# Designing a minibinder for a DUF1902 domain-containing protein

The target is a DUF1902 domain-containing protein from Gammaproteobacteria.

Target sequence: MKKTFNLDHPKIKVPRVVDSVKHEIRKFLKKERKKPLPSDTKYWGFDCRCGQSEEAAAVVELPLLMETIDDLVANNVMTIYVEITAKAVKVEDSPR

Starting binder sequence: SEEEEEEERLLRSYERAAQSLEGAREFIRWIRRNRRRLRRLSRNARRIRAAYNFAQDTIDDLQ

Folding the sequences together gives this model.
Amino acid sequence: MKKTFNLDHPKIKVPRVVDSVKHEIRKFLKKERKKPLPSDTKYWGFDCRCGQSEEAAAVVELPLLMETIDDLVANNVMTIYVEITAKAVKVEDSPR
Amino acid sequence: SEEEEEEERLLRSYERAAQSLEGAREFIRWIRRNRRRLRRLSRNARRIRAAYNFAQDTIDDLQ
């Protein structure tokens, strides 16, 4: 996923737009996790970047993406770029 | 303190591991065993809740 979300909607309040963004991200992750694993792959991992634009995006731990979005919204950021890239995590590359 | 720094490093390690079914299960077990201690890391409370929710989603998706 490489997508810019605009939270400034003429008819929908920001908290509800944010909920829809989070739902879309969760739906994307669920879909990617169900894809068949390549050979020598233990599980699908994900690299994640997030920020107010593609150029300003920073690496974030995926488990903290939703909190990162909330922090941007709390700082009045109304355009949020999210990048989530699936990677095949091999047995030897796994942190466990 | 040194103990708090070690606990924060361990928290980050569990967070990174939570993308797999086994890692997510271990993270949730660790949080449940250490609820009282983790409550004292109040500056991490939002972070811990966000990562716990992610770990639960990982389990739901892969189980």
């Amino acid at each position: 996923m490489k997508k810019t979300f605009n939270l400034d909607h003429p008819k929908i309040k920001v908290p509800r737009v944010v909920d829809s963004v989070k739902h879309e991200i969760r739906k994307f992750l669920k879909k990617e996790r169900k894809k068949p694993l390549p050979s020598d792959t233990k599980y699908w991992g994900f690299d994640c970047r997030c920020g107010q634009s593609e150029e300003a995006a920073a690496v974030v731990e995926l488990p903290l993406l939703m909190e990162t979005i909330d922090d941007l919204v709390a700082n009045n950021v109304m355009t949020i770029y999210v990048e989530i890239t699936a990677k095949a995590v091999k047995v030897e590359d796994s942190p466990r | 303190s040194e103990e708090e720094e070690e606990e924060e490093r361990l928290l980050r390690s569990y967070e990174r591991a939570a993308q797999s079914l086994e890692g997510a299960r271990e993270f949730i077990r660790w949080i449940r065993r250490n609820r009282r201690r983790l409550r004292r890391l109040s500056r991490n409370a939002r972070r811990i809740r966000a990562a716990y929710n992610f770990a639960q989603d990982t389990i739901d998706d892969l189980q």

All structures and binding outcomes here are computed predictions, not measurements.

## Trial 1

The binder's E15 (first helix) rests against target L64, and its loop residue Q19 touches target L62 and hydrogen-bonds to the backbone of target F46. Its E26 (second helix) has no steady partner, while its R46 (third helix) forms a salt bridge with target D71. What happens to binding with E to D at position 15, Q to M at 19, E to D at 26 and R to H at 46?

Prediction: It likely falls sharply, with no reliable bound arrangement. Losing the hydrogen bond or salt bridge may contribute, but no single replacement can be blamed. The starting sequence remains the working design.

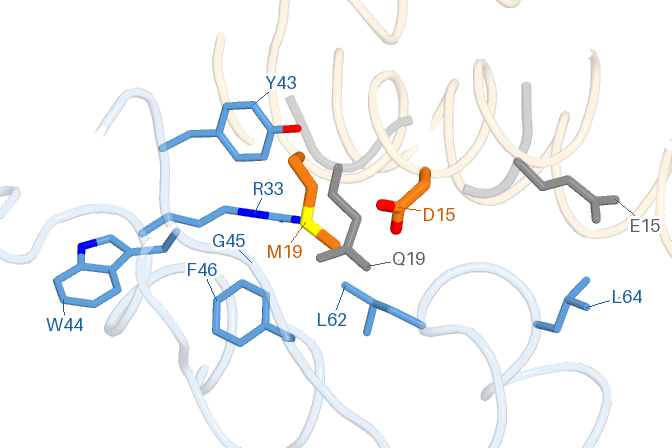
Q to M at position 19 and E to D at 15 near target F46, L62 and L64, with old side chains gray, new ones orange and target residues blue. Throughout, dashed lines are the polar contacts of just the one model drawn; only those that persist from model to model count as bonds in the text.

## Trial 2

In the binder's third helix, R47 contacts target L64 and makes a backbone hydrogen bond with target E67, while the binder's L62 grazes target R33. Do R to K at position 47 and L to W at 62 make a weaker binder?

Prediction: Yes, far weaker, and the complex cannot be modelled with confidence. Lysine keeps the charge, so bulky tryptophan is the likelier suspect, though neither is tested alone.

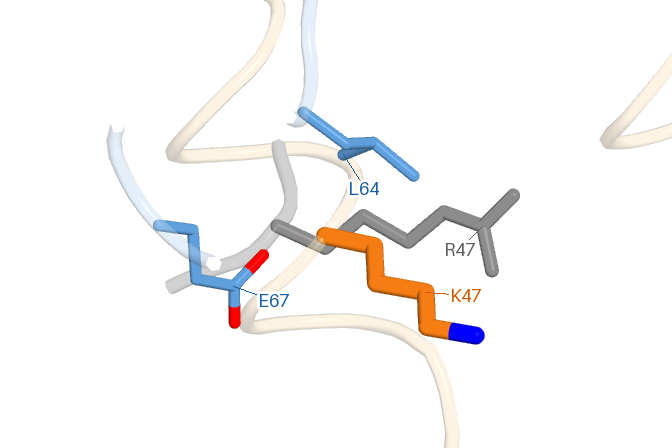
R to K at position 47 beside target L64 and E67.

## Trial 3

The binder's loop residue S20 touches target Y43. Along its third helix, R46 pairs with target D71, A51 brushes target P63 and L64, and F54 lies against target L62 and P63. Would S to M at position 20, R to H at 46, A to K at 51 and F to W at 54 improve the binder?

Prediction: Probably not; it looks far worse, with no dependable placement on the target. Crowding by the larger side chains is plausible, as is loss of the salt bridge.

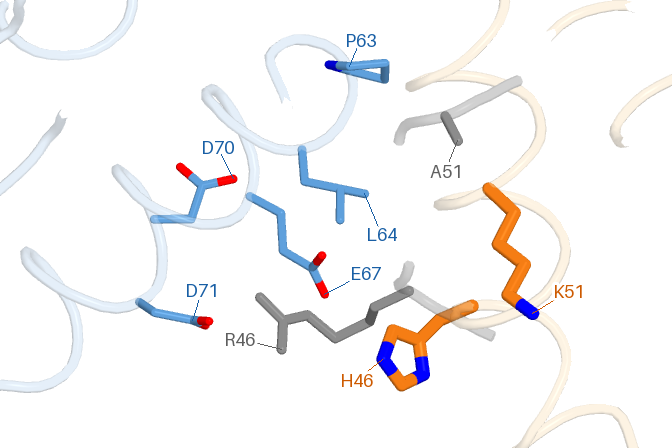
R to H at position 46 and A to K at 51, overlaid on the working design's pose near target P63, L64 and D71.

## Trial 4

The binder's Y14 (first helix) has no steady target contact, and its A50 (third helix) only skims target P63 and E67. Is the effect of Y to H at position 14 and A to S at 50 on affinity positive, negative or null?

Prediction: Positive. H14 still has no partner, but S50 hydrogen-bonds to the backbone of target P63 and E67. A small hydroxyl may suit this close approach between helices, although its effect is not isolated. Both replacements enter the working design.

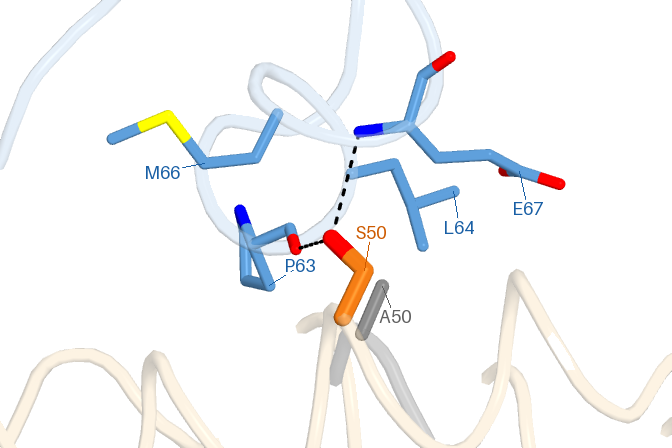
A to S at position 50 beside target P63 and E67.

## Trial 5

The binder's Q19 reaches the backbone of target F46, on a strand, and touches target L62, on a helix. Could Q to Y at position 19 give a tighter hold?

Prediction: Yes, a tighter hold. Y19 gives up the hydrogen bond but nestles against target Y43, F46, L62 and P63. A broad aromatic ring probably covers this largely nonpolar patch better than glutamine does. Y19 joins the working design.

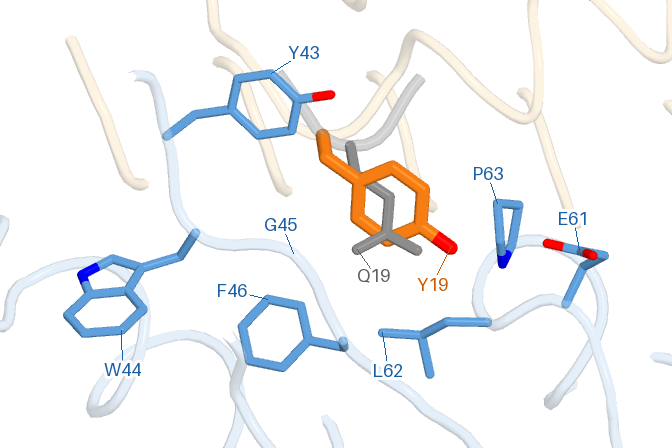
Q to Y at position 19 among target Y43, F46, L62 and P63.

## Trial 6

The binder's L10, in the first helix, makes no lasting contact with the target. What happens to binding with L to R at position 10?

Prediction: It likely stays put. Arginine finds no partner either, which may explain the indifference. The working design keeps L10.

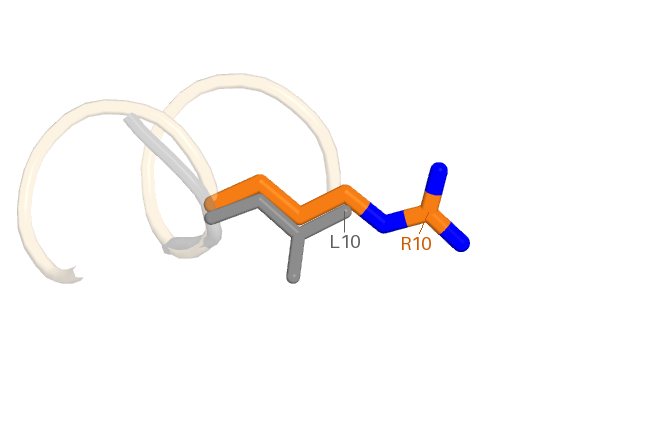
L to R at position 10, with no target residue close enough to be drawn.

## Trial 7

The binder's S20, next to Y19 in the loop, sits against target Y43. Does S to L at position 20 make a weaker binder?

Prediction: Yes, much weaker, with no credible docked structure. Leucine may be too large here, or the loop may depend on serine for its shape.

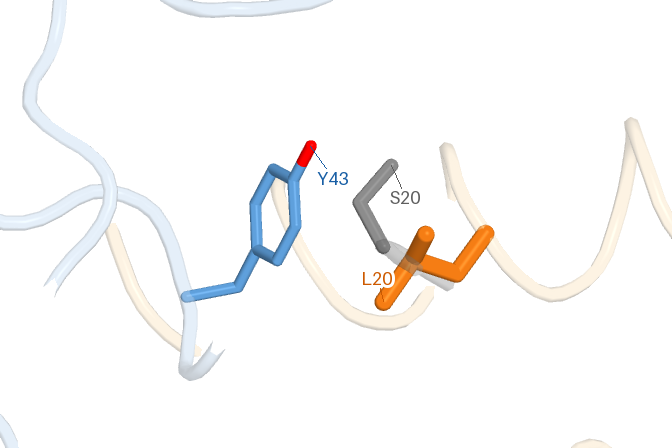
S to L at position 20 beside target Y43.

## Trial 8

The binder's D57, in the third helix, forms a salt bridge with target R26. Would D to E at position 57 make the binder better?

Prediction: Probably not; it looks worse. The bridge survives, but the binder's Y19 and S50 lose contacts with target P63, while its contacts with target E67 rearrange. The longer side chain may nudge the binder out of position. D57 stays.

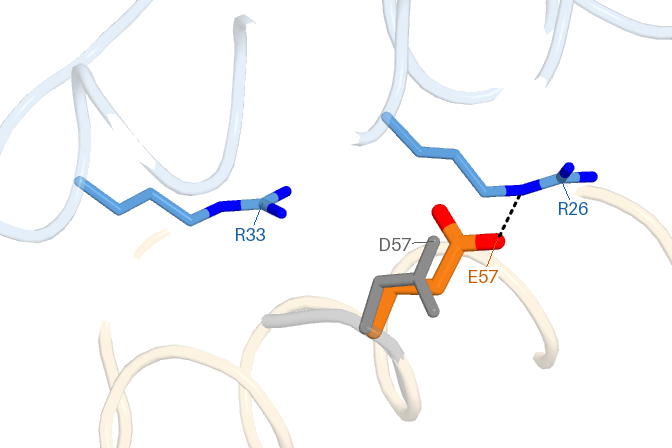
D to E at position 57 near target R26 and R33.

## Trial 9

Near the end of the third helix, the binder's L62 now leans on target R33. Is the effect of L to V at position 62 on affinity positive, negative or null?

Prediction: Strongly negative, and the binding mode becomes uncertain. Valine is shorter and less favorable in helices, so it may support this end poorly. Together with the tryptophan in trial 2, this suggests that leucine's particular shape matters.

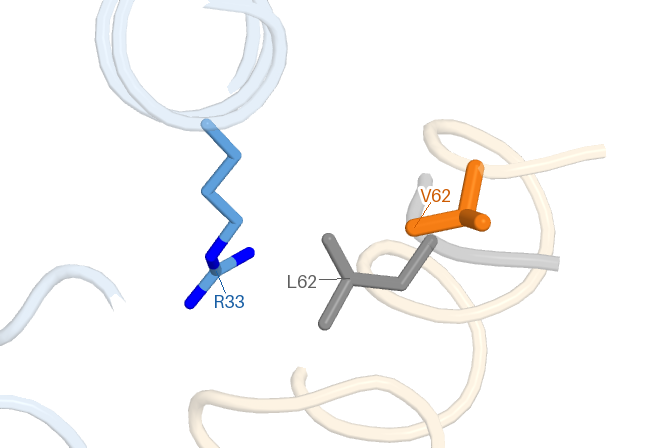
L to V at position 62 beside target R33.

## Trial 10

In the working design, the binder's E15 lightly touches target P63 and L64. Could E to K at position 15 give a tighter hold?

Prediction: No, a looser hold. K15 rests on both residues and gains a salt bridge with target E61. However, backbone hydrogen bonds vanish between the binder's third helix and target E67 and K34, which may outweigh the gain. The replacement is dropped.

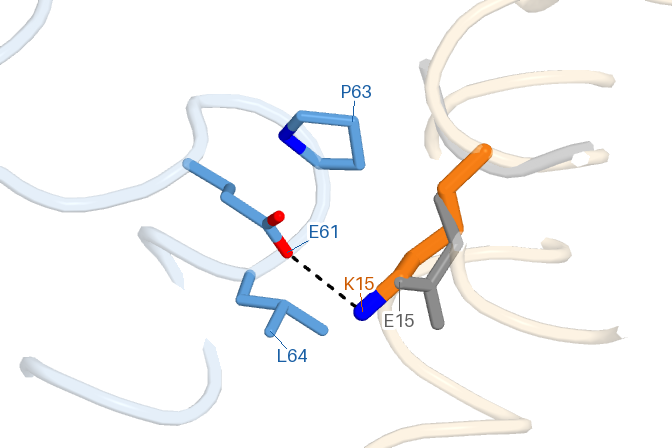
E to K at position 15 near target E61, P63 and L64.

## Trial 11

The binder's Y19 covers target Y43, F46, L62 and P63, while its E22 (second helix) has no steady partner. What happens to binding with Y to Q at position 19 and E to R at 22?

Prediction: It likely goes down. Q19 recovers its hydrogen bond to the backbone of target F46 but covers less of the patch, and R22 finds no partner. This mirrors trial 5, pointing to the lost ring. Neither replacement is kept.

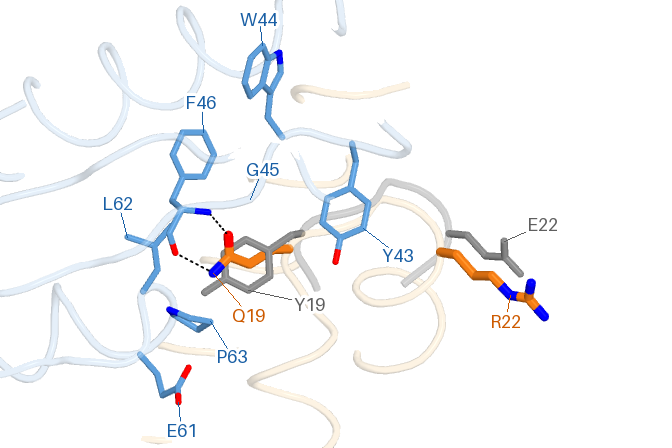
Y to Q at position 19 and E to R at 22, with target Y43, F46, L62 and P63.

## Trial 12

The binder's S20 still lies against target Y43. Does S to I at position 20 make a weaker binder?

Prediction: Yes, far weaker, with no trustworthy pose. Methionine (in a group), leucine and isoleucine all fare badly here, suggesting that this loop position needs a small or polar side chain.

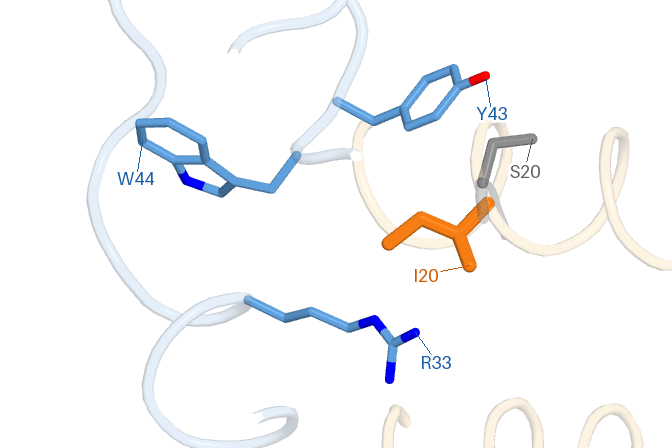
S to I at position 20 near target R33, Y43 and W44.

## Trial 13

The binder's D61, in the third helix, contacts target K30, forms a salt bridge with target R33 and makes a backbone hydrogen bond with target K34. Would D to E at position 61 make the binder better?

Prediction: Probably not; it looks much worse, and no convincing complex emerges. The charge is unchanged, so this basic patch probably suits aspartate's shorter reach.

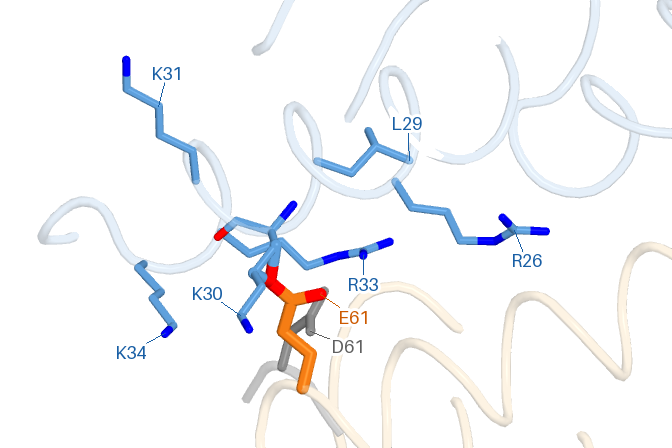
D to E at position 61 near target K30, R33 and K34.

## Trial 14

The binder's D57 pairs with the positively charged target R26. Is the effect of D to Q at position 57 on affinity positive, negative or null?

Prediction: Strongly negative. Q57 touches target R26 and hydrogen-bonds to its backbone, but the salt bridge is gone. Glutamate, of similar length, costs less in trial 8, so both charge and length appear to matter.

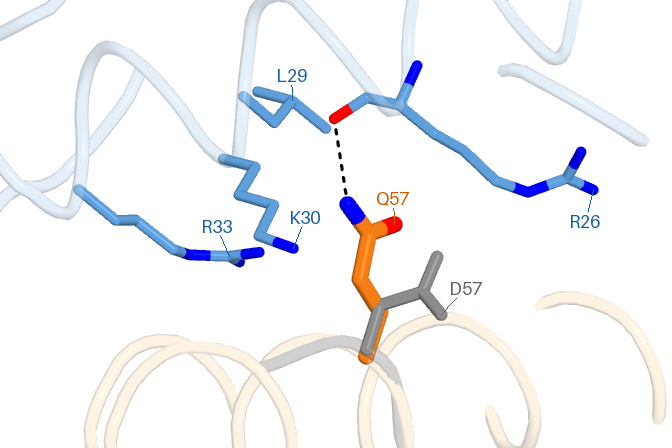
D to Q at position 57 near target R26, K30 and R33.

## Trial 15

The binder's E15 skims target P63 and L64, and its R47 touches target L64 and makes a backbone hydrogen bond with target E67. Its E22 and N53 (third helix) lack steady partners. Could E to I at position 15, E to R at 22, R to K at 47 and N to E at 53 give a tighter hold?

Prediction: Yes, a tighter hold. I15 settles against target P63 and L64, K47 lies along target L64 and E67, and R22 and E53 remain unpartnered. New salt bridges link binder R16 to target E61 and binder R46 to target E67. Isoleucine plausibly suits its nonpolar neighbors, but the credit cannot be divided. All four enter the working design.

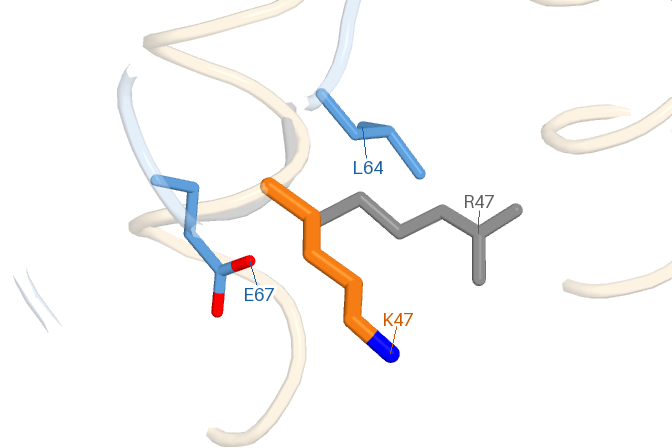
R to K at position 47 beside target L64 and E67.

## Trial 16

The binder's E26 now forms a salt bridge with target R96, and its F54 rests on target L62 and P63. What happens to binding with E to F at position 26 and F to L at 54?

Prediction: It likely drops steeply. F26 has no steady partner. L54 keeps the same neighbors, but binder Y19 loses target F46, and binder R46 loses its bridge to target D71. The smaller leucine may seat the binder less well, though F26 could also contribute.

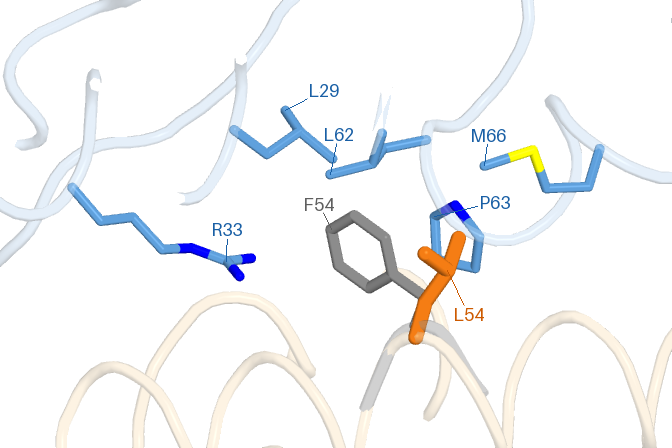
F to L at position 54 near target L62, P63 and M66.

## Trial 17

The working design retains the bridge between its E26 and target R96, a loop residue. Does E to R at position 26 make a weaker binder?

Prediction: Not weaker, just about equivalent. The bridge disappears, as does the one between binder R46 and target E67, so both seem dispensable. This also shifts suspicion in trial 16 toward position 54. E26 stays.

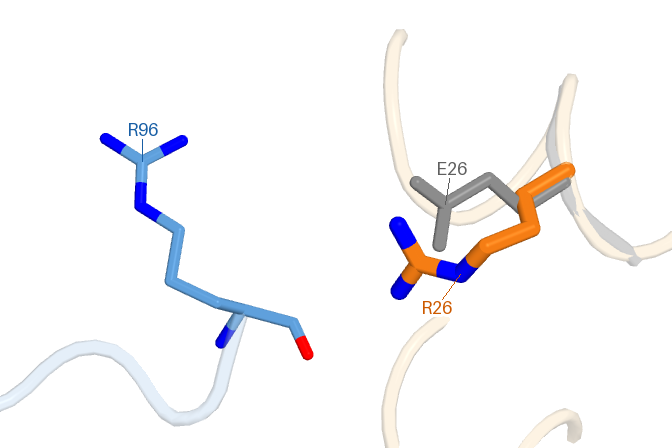
E to R at position 26 near target R96.

## Trial 18

The binder's A17 (first helix) touches target R96, and its R46 bridges to target E67 and D71. Its K47 contacts target L64 and E67, and its F54 contacts target L62 and P63. Would A to Y at position 17, R to P at 46, K to H at 47 and F to V at 54 improve the binder?

Prediction: Probably not; it looks far worse, with no reliable fit to the target. Proline removes the charge and may disturb the helix, while valine offers less surface than phenylalanine. Their individual effects are unknown.

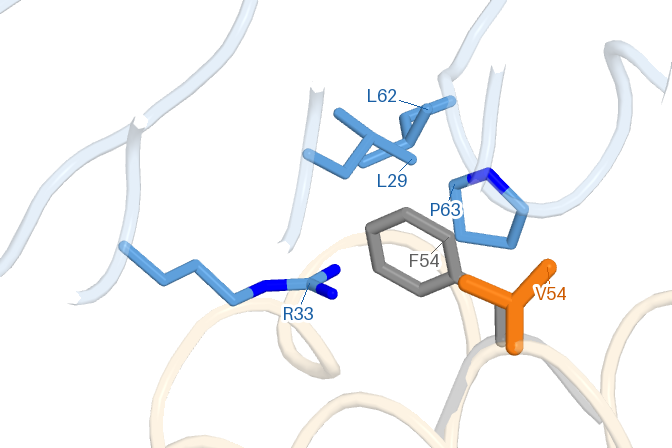
F to V at position 54 near target L62 and P63.

## The final design

The best design overall comes from trial 15: SEEEEEEERLLRSHIRAAYSLRGAREFIRWIRRNRRRLRRLSRNARKIRSAYEFAQDTIDDLQ

It carries H14, I15, Y19, R22, K47, S50 and E53. Its interface is confidently modelled, and it is predicted to bind far better than the starting design.

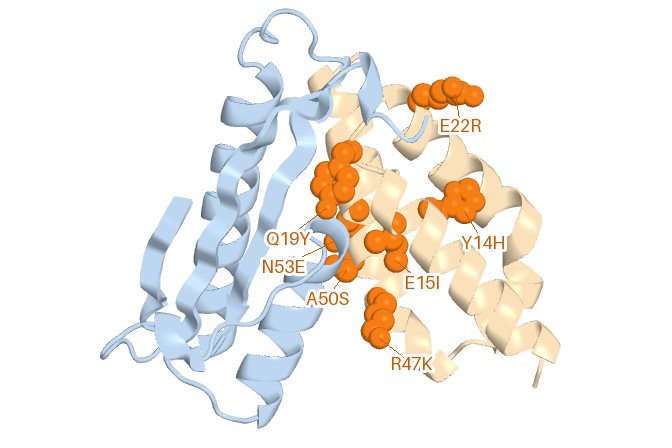
The final complex, with the target pale blue, the binder pale orange and side chains that differ from the start as orange spheres.

## What this target wants

The predictions favor nonpolar cover over target Y43, F46, L62, P63 and L64. The clearest evidence is for tyrosine at binder position 19. Isoleucine at 15, phenylalanine at 54 and serine at 50, which hydrogen-bonds to the target's backbone, also appear suitable, though each is judged only alongside other replacements.

Against target R26, K30, R33 and K34, the predictions favor short acidic side chains, with aspartate at binder positions 57 and 61 and leucine beside them at 62. Arginine at binder position 46 complements target E67 and D71, and every variant lacking it fares badly, always with other changes present.

The predictions argue against bulky nonpolar residues at binder position 20, lysine at 15, valine at 62, lengthening either aspartate and removing the charge at 57. Binder positions 10 and 26 tolerate arginine without a computed gain.